Q: What surface of the target does the binder cover? The target is an OmpA-like domain-containing protein from Alphaproteobacteria, and the binder is a 90-residue helical minibinder.
Target sequence: MSYMALFAAGSPQLIGDGQVKAAANAFLGKSCNGICRGEWPGQVFVMTHTDSVEASRNGMALSRMRAQSVKRMLVEMGVPEDRVVTLTFTDQKPLAKNAPAETNRRVEISFQVPRN
Starting binder sequence: MPAAIYRLIAAIIQLLDDGVSPEIERAADRALSALDFFILADIERDPRAFRRFRRRARRELRRFGRALRGDPEARRRQRRPLREALRAVN

Folding the sequences together gives this model.
Amino acid sequence: MSYMALFAAGSPQLIGDGQVKAAANAFLGKSCNGICRGEWPGQVFVMTHTDSVEASRNGMALSRMRAQSVKRMLVEMGVPEDRVVTLTFTDQKPLAKNAPAETNRRVEISFQVPRN
Amino acid sequence: MPAAIYRLIAAIIQLLDDGVSPEIERAADRALSALDFFILADIERDPRAFRRFRRRARRELRRFGRALRGDPEARRRQRRPLREALRAVN
């Protein structure tokens, strides 16, 4: 499962938080568009990105602030803090080559896949 | 991925939030970047990237350890998580 949300330019402010809230509810087993499976047993990865202009200015710090902002929201909703792992990539992992800057100002949230 | 890696990431983020010299900040940023790509290579199940970013993580963690010599308080706080993470990446 993966979730995505966008940030305002140069800011850790989410444009919309619906996907972050959905990720928290799914992690906690509270989203019941079907079978509720209880709390996810693994880690949740919070992966943040910048556009290239942001990266040229203060991309490491901005990526980290974005990740912590999303982590704080997940924790406030009840996700255990030690289950949230933040990863920051600045502009090194664009959505696609030549993707619009606004689409690279993003967070991706995914759940750790159990190993076979 | 060993929990020691995740613990070091958290410790470095806390150190950066508390504030450190620009030299230590640069080394911490490089260490975080190396660890983040190493974890991504594991998530993506890419053995060539995994080996490459493991080597980079070892290099940047050692460089971070050396930079900490300039701030004894920061060094004390990072000593155990850094040692454990270095064992985990070897």

A: It covers a mixed surface. A greasy strand patch (the target's Phe45, Val85 and Leu87) lies beside Thr88 and Phe89, with positive charge around it from Arg64, Lys93 and Arg115. The binder meets this with helices 1 and 2 and the loop after helix 2. Both the structures and the binding effects described here are computed, not measured in a laboratory.

Q: Step 1 combines D29Y, D36Y, F37L and L40F, all in helix 2. What do the old residues do?

A: Asp29 packs against the target's Met60 and forms a salt bridge with Arg64. Asp36 rests on Leu87 and hydrogen-bonds to Thr88, including its backbone. Phe37 covers Phe89, Gln92 and Lys93, and Leu40 covers Phe89 and Lys93. Together the mutations are predicted to impair binding severely, so the template stays. The model settles on no reliable placement, so new contacts can't be read. One likely factor is that Tyr29 has no charge to offer Arg64.

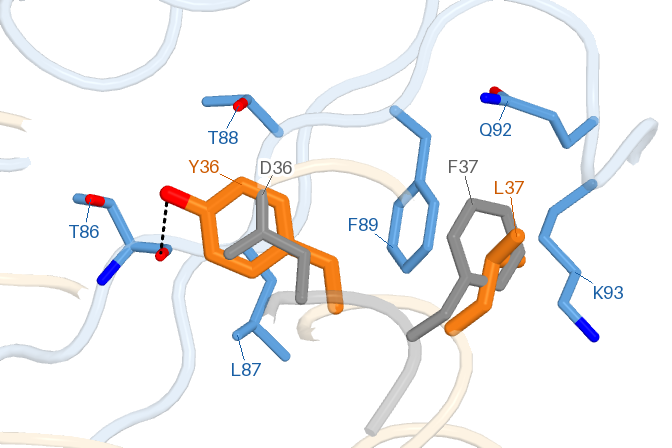
Close-up of D36Y and F37L near the target's Leu87, Thr88, Phe89 and Lys93, with the old side chains gray, the new ones orange and the target's residues blue. Only one of the repeated predictions is pictured each time, with dashes for its possible hydrogen bonds; the discussion ignores those that don't recur across predictions.

Q: Step 2 is Y6W, L16I and D17K, all in helix 1. What changes?

A: Tyr6 sits on the target's Gln43, Phe45 and Val85, Leu16 packs against Arg64, and Asp17 has no steady target contact. Predicted affinity falls steeply, and the template is kept. The new side chains have no dependable position in the model. Trp6 is bulkier than Tyr6 and may fit less well, but nothing here separates the three mutations.

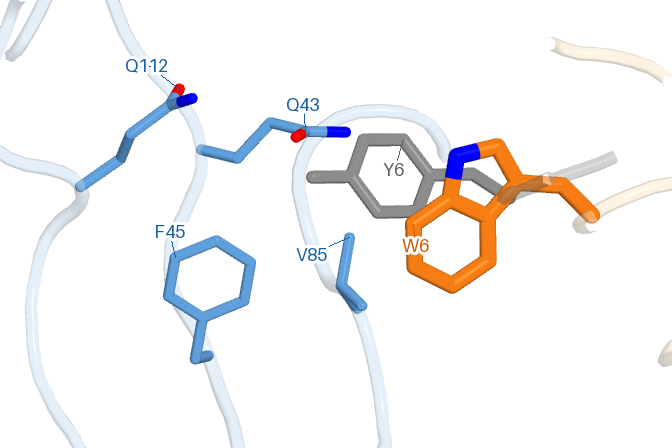
Close-up of Y6W beside the target's Gln43, Phe45, Val85 and Gln112.

Q: Step 3 is L16Y in helix 1, D29I in helix 2 and R45L in the loop after it. What is at stake?

A: Leu16 and Asp29 both meet the target's Arg64, Asp29 through a salt bridge as well as its packing on Met60. Arg45 lies close to Arg115, a like charge. The modelled interaction gets much weaker, and none of the mutations is carried forward. No trustworthy pose emerges. Ile29 can't pair with Arg64, a plausible part of the loss, while removing the like charge at 45 doesn't rescue the set.

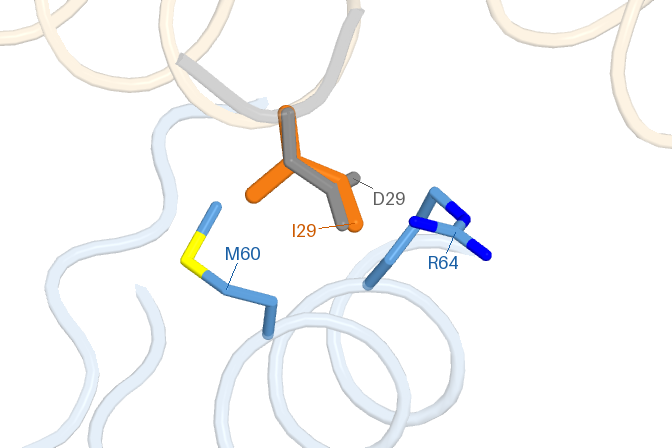
Close-up of D29I, laid onto the earlier design's pose, with the target's Met60 and Arg64.

Q: Step 4 takes I13S in helix 1, D36I and D42Q in helix 2, and R45K in the loop. And here?

A: Ile13 packs on the target's Gln68, Asp36 holds Thr88 and touches Leu87, Asp42 forms a salt bridge with Arg115, and Arg45 sits near that same arginine. This set is predicted to diminish binding greatly, leaving the template unchanged. The interface can't be placed with confidence. Ile36 can't hydrogen-bond through its side chain and Gln42 has no charge, so lost polar partners are a reasonable inference.

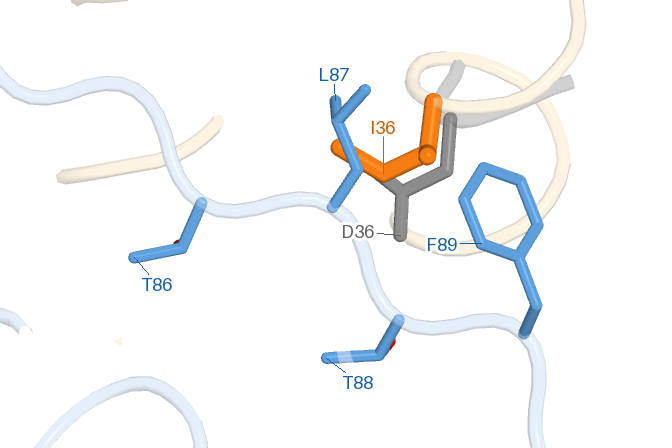
Close-up of D36I, laid onto the earlier design's pose, by the target's Leu87, Thr88 and Phe89.

Q: Step 5 is D36E and D42N in helix 2, with R45Y in the loop. Does a gentler swap at 36 behave differently?

A: The old residues are the same three: Asp36 at the target's Leu87 and Thr88, Asp42 paired with Arg115, and Arg45 close by. Binding is again predicted to suffer badly, and the template stands. With no firm pose, the new contacts remain unknown. Glu36 keeps the charge but is longer, and Asn42 gives up the charge facing Arg115; either could matter.

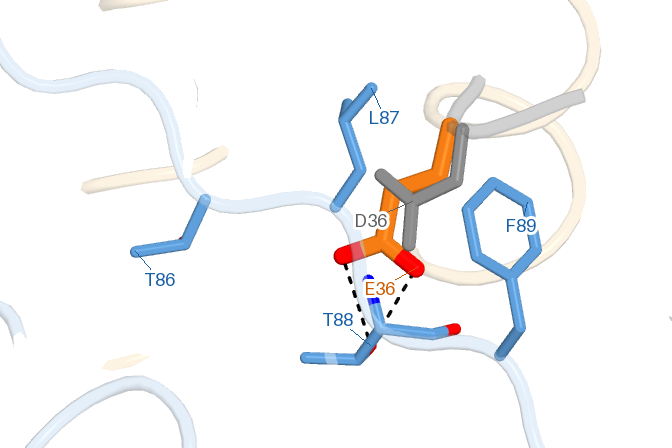
Close-up of D36E near the target's Thr86, Leu87, Thr88 and Phe89.

Q: Step 6 is Y6R in helix 1, plus F37Y and L40A in helix 2. What do these side chains cover?

A: Tyr6 covers the target's Gln43, Phe45 and Val85. Phe37 lies on Phe89, Gln92 and Lys93, and Leu40 on Phe89 and Lys93. Predicted affinity drops by a wide margin, so all three mutations are dropped. The model doesn't commit to a binding position. Arg6 would bring charge to a largely greasy patch, and Ala40 has less surface to bury, which may both count against the set.

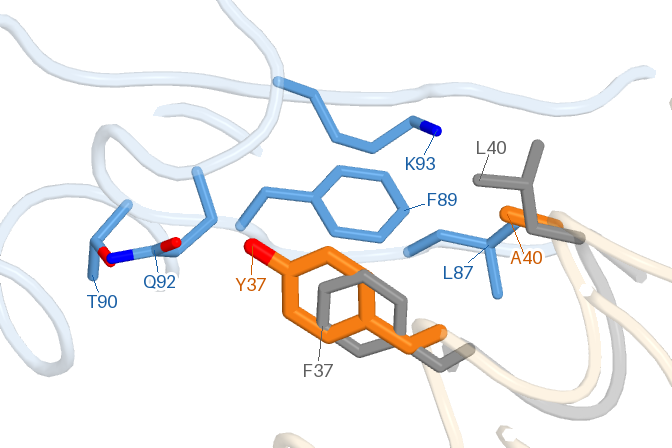
Close-up of F37Y and L40A with the target's Leu87, Phe89, Gln92 and Lys93.

Q: Step 7 is Y6A in helix 1, D42S in helix 2 and R45E in the loop. What follows?

A: Tyr6 fills the patch around the target's Phe45 and Val85, Asp42 pairs with Arg115, and Arg45 crowds it with like charge. The modelled interaction becomes far weaker, and the template remains. Where the new residues go is uncertain. Ala6 is small and Ser42 is uncharged, so lost packing and lost pairing are likely contributors. Glu45, of opposite charge to Arg115, doesn't make up for them.

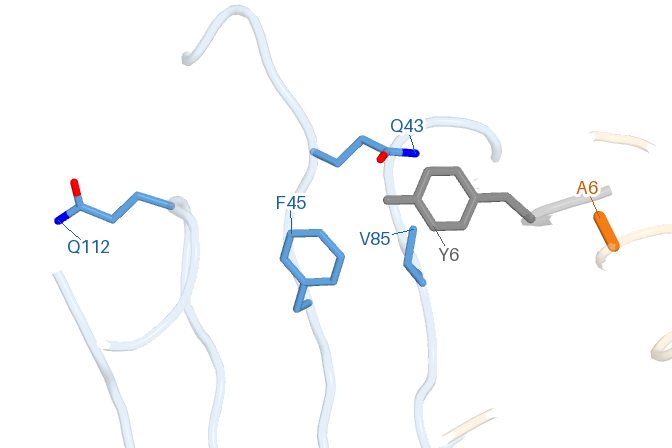
Close-up of Y6A by the target's Gln43, Phe45, Val85 and Gln112.

Q: Step 8 is I9V and L16I in helix 1, D36I in helix 2 and R45L in the loop. What is being replaced?

A: Ile9 only grazes the target's Thr86, Leu16 packs on Arg64, Asp36 hydrogen-bonds to Thr88, and Arg45 is near Arg115. The combination is predicted to impair binding heavily, and nothing is carried forward. No contact can be assigned reliably. I9V and L16I are mild changes, so the loss of Asp36's polar side chain is the more obvious suspect, though it is not isolated.

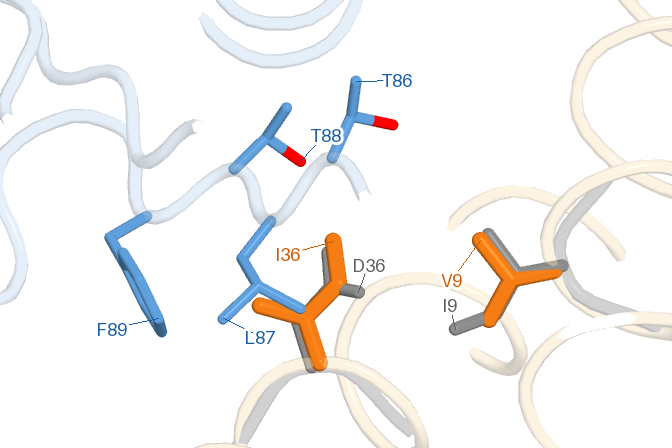
Close-up of D36I and I9V, laid onto the earlier design's pose, with the target's Thr86, Leu87, Thr88 and Phe89.

Q: Step 9 is D29M, F37V and I39F, all in helix 2. How do they fare?

A: Asp29 bridges to the target's Arg64 and packs on Met60, Phe37 covers Phe89, Gln92 and Lys93, and Ile39 packs on Leu87. Predicted affinity falls sharply; the template is unchanged. Once more the pose is too uncertain to read. Met29 lacks a charge for Arg64, and Val37 is smaller and has no ring, so both may cost something.

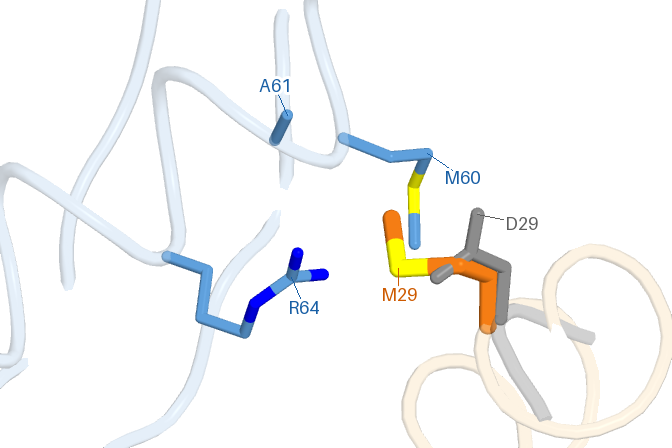
Close-up of D29M, laid onto the earlier design's pose, near the target's Met60, Ala61 and Arg64.

Q: Step 10 is D29E and D36S in helix 2, with R75E in helix 4. What happens at these sites?

A: Asp29 pairs with the target's Arg64, Asp36 hydrogen-bonds to Thr88 and its backbone, and Arg75 has no steady target contact. This set is predicted to boost binding strongly, and all three mutations enter the template. Glu29 keeps both the Met60 packing and the salt bridge. Ser36 keeps the bond to Thr88's backbone, loses the other, and packs on Phe89 as well as Leu87. Glu75 still touches nothing steadily. Perhaps small, polar Ser36 sits more easily beside these greasy residues, but the gain belongs to the set.

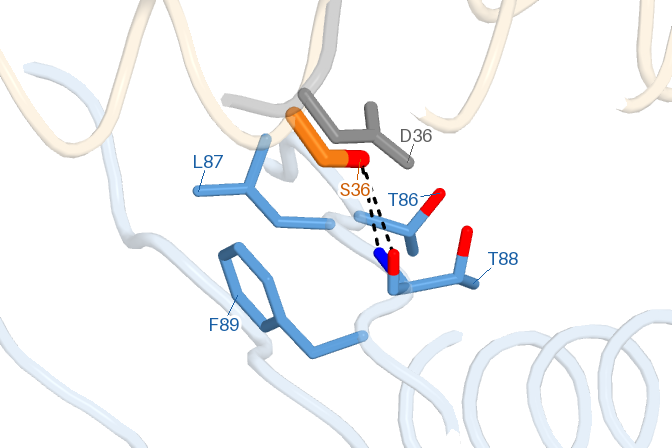
Close-up of D36S with the target's Thr86, Leu87, Thr88 and Phe89.

Q: Step 11 is A3M, I9V and I13T in helix 1, and L32D in helix 2. What do the old residues offer?

A: Rather little. Ala3 has no steady contact, Ile9 brushes the target's Val85, Thr86 and Leu87, Ile13 brushes Arg64, Gln68 and Thr86, and Leu32 brushes Met60, Arg64 and Thr88. Binding is predicted to improve clearly, and the four mutations join the template. Asp32 now hydrogen-bonds to Thr88 and Thr13 packs on Gln68, while Met3 and Val9 make only light contact. Polar side chains facing polar neighbours plausibly help, though no single mutation is isolated.

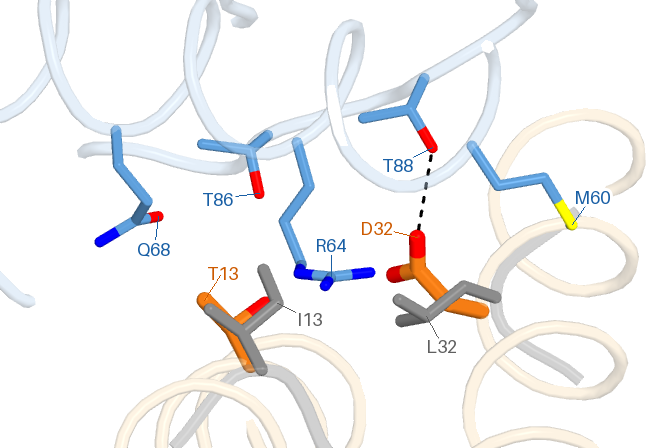
Close-up of I13T and L32D with the target's Met60, Arg64, Gln68 and Thr88.

Q: Step 12 is Y6F and L16R in helix 1, and E29W and F37W in helix 2. What results?

A: Tyr6 and Phe37 cover their greasy patches, while Leu16 and Glu29 both meet the target's Arg64. The modelled interaction gets much weaker, so the template holds. Phe6 and Trp37 keep the old contacts. Trp29 still packs on Met60 but loses the salt bridge, and Arg16 puts like charge beside Arg64, the likeliest trouble. New salt bridges from Asp17 to Arg64 and Glu44 to Lys93 don't compensate, and Thr13 loses its packing on Gln68.

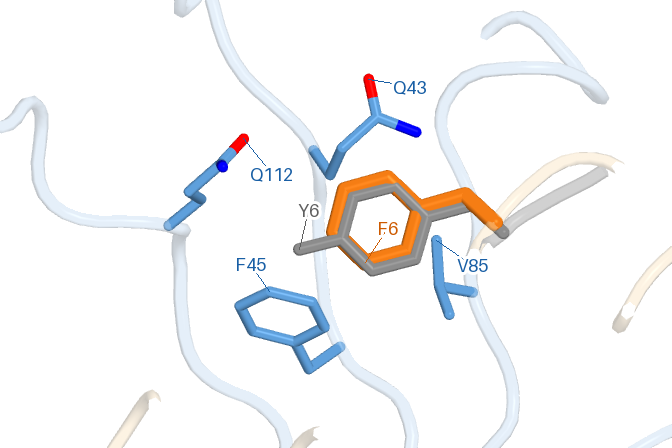
Close-up of Y6F by the target's Gln43, Phe45, Val85 and Gln112.

Q: Step 13 is M3A and T13I in helix 1, with E29D and S36D in helix 2, all returning to starting residues. What does that do?

A: Met3 grazes the target's Gln43, Thr13 packs on Gln68, Glu29 pairs with Arg64, and Ser36 bonds to Thr88's backbone. The reversal is predicted to diminish binding greatly, and the template stays. Yet Asp29 keeps its salt bridge, and Asp36 even adds a hydrogen bond to Thr88. Only the light contact of Met3 and the firmer packing of Thr13 are lost. The contacts don't account for so large a drop.

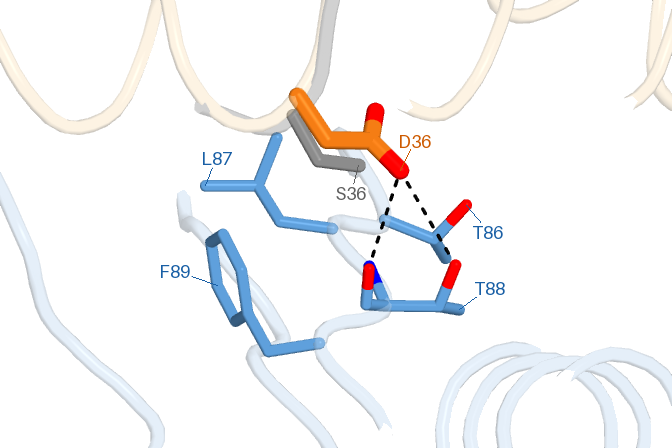
Close-up of S36D with the target's Thr86, Leu87, Thr88 and Phe89.

Q: Step 14 is L16A in helix 1, D32E and I39M in helix 2, and R45W in the loop. What changes?

A: Leu16 packs on the target's Arg64, Asp32 hydrogen-bonds to Thr88, Ile39 sits on Phe45 and Leu87, and Arg45 packs on Arg115 despite the like charge. Predicted affinity falls, though less drastically than in the previous step, and the template is retained. Glu32 adds a salt bridge with Arg64 and Met60 packing, Met39 trades Phe45 for Val85, and Ala16 and Trp45 keep their partners. Ala16's smaller size may hurt, but the contacts alone don't explain the result.

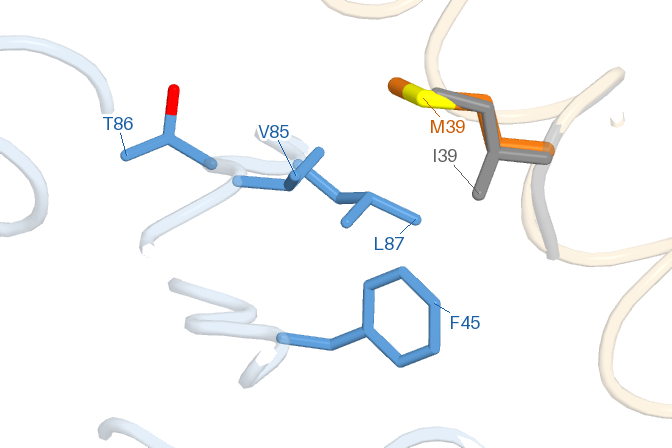
Close-up of I39M among the target's Phe45, Val85, Thr86 and Leu87.

Q: Step 15 is M3H and Y6Q in helix 1, with D32Q and F37D in helix 2. How does the interface respond?

A: Met3 grazes the target's Gln43, Tyr6 packs on Gln43, Phe45 and Val85, Asp32 bonds to Thr88, and Phe37 covers Phe89, Gln92 and Lys93. Binding is predicted to be badly impaired, and the template stands. Gln6 hydrogen-bonds to Gln43 and Asp82's backbone but leaves Phe45. Asp37 gains a salt bridge with Lys93 but leaves Phe89. Gln32 swaps Thr88 for Met60, and His3 finds no steady contact. Losing two aromatic rings probably outweighs the polar gains.

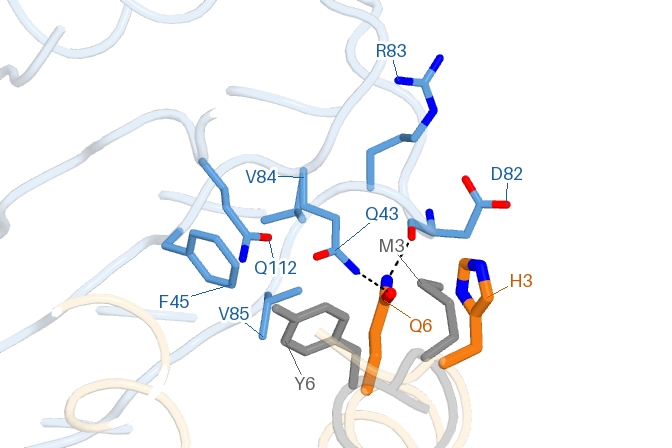
Close-up of Y6Q and M3H near the target's Gln43, Phe45, Asp82 and Val85.

Q: Step 16 is S36D and F37L in helix 2, with R45G in the loop. What is the effect?

A: Ser36 packs on the target's Leu87 and Phe89 and bonds to Thr88's backbone, Phe37 covers Phe89, Gln92 and Lys93, and Arg45 packs on Arg115. The modelled interaction weakens plainly, and the template is kept. Asp36 gains a second hydrogen bond to Thr88, but Leu37 retains only Phe89, Gly45 touches nothing steadily, and Glu29 loses its Met60 packing. Reduced packing is the likely reason.

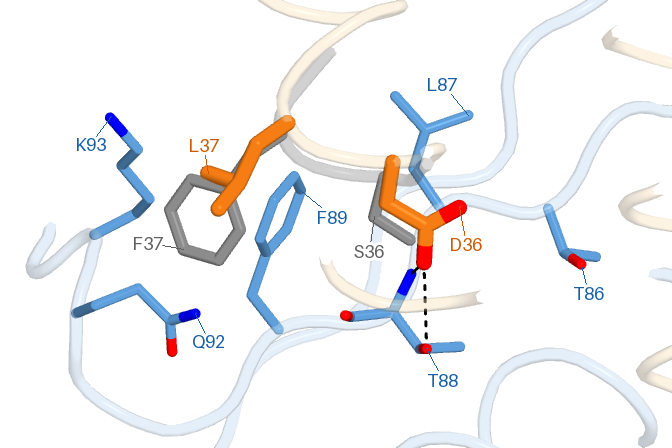
Close-up of S36D and F37L with the target's Leu87, Thr88, Phe89 and Lys93.

Q: Which design ends up best?

A: The one from step 11, which carries A3M, I9V, I13T, D29E, L32D, D36S and R75E. It is predicted to bind far better than the start.
Final binder sequence: MPMAIYRLVAAITQLLDDGVSPEIERAAERADSALSFFILADIERDPRAFRRFRRRARRELRRFGRALRGDPEAERRQRRPLREALRAVN

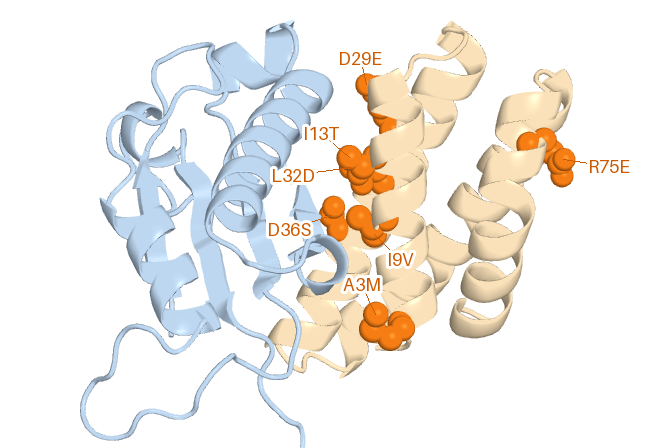
The whole final complex, with the target pale blue, the binder pale orange and the side chains that differ from the start as orange spheres.

Q: So what does this target want from a binder?

A: The predictions favor aromatic rings at 6 and 37, Tyr6 over the target's Phe45 and Val85 and Phe37 over Phe89 and Lys93. A ring alone is not shown to be enough, since sets with other aromatics there also lose. They favor greasy side chains at 16, 39, 40 and 43, where Leu16 lies along Arg64 and the others cover Phe45, Leu87 and Phe89.

Acids suit the positive rim: Glu29 for Arg64 and Asp42 for Arg115. Every set that removes either charge loses. Small or polar residues suit the middle, with Ser36 and Asp32 at Thr88 and Thr13 at Gln68. Asp36 makes more hydrogen bonds than Ser36, yet both sets that restore it do worse, so counting bonds is a poor guide here.

What to avoid is uncharged residues at 29 or 42, a bulky or greasy residue at 36, and the loss of the ring at 6 or 37. Arg45 looks awkward beside Arg115, but no set replacing it does better. Because the mutations always come in groups, each of these lessons is a leaning, not a proof.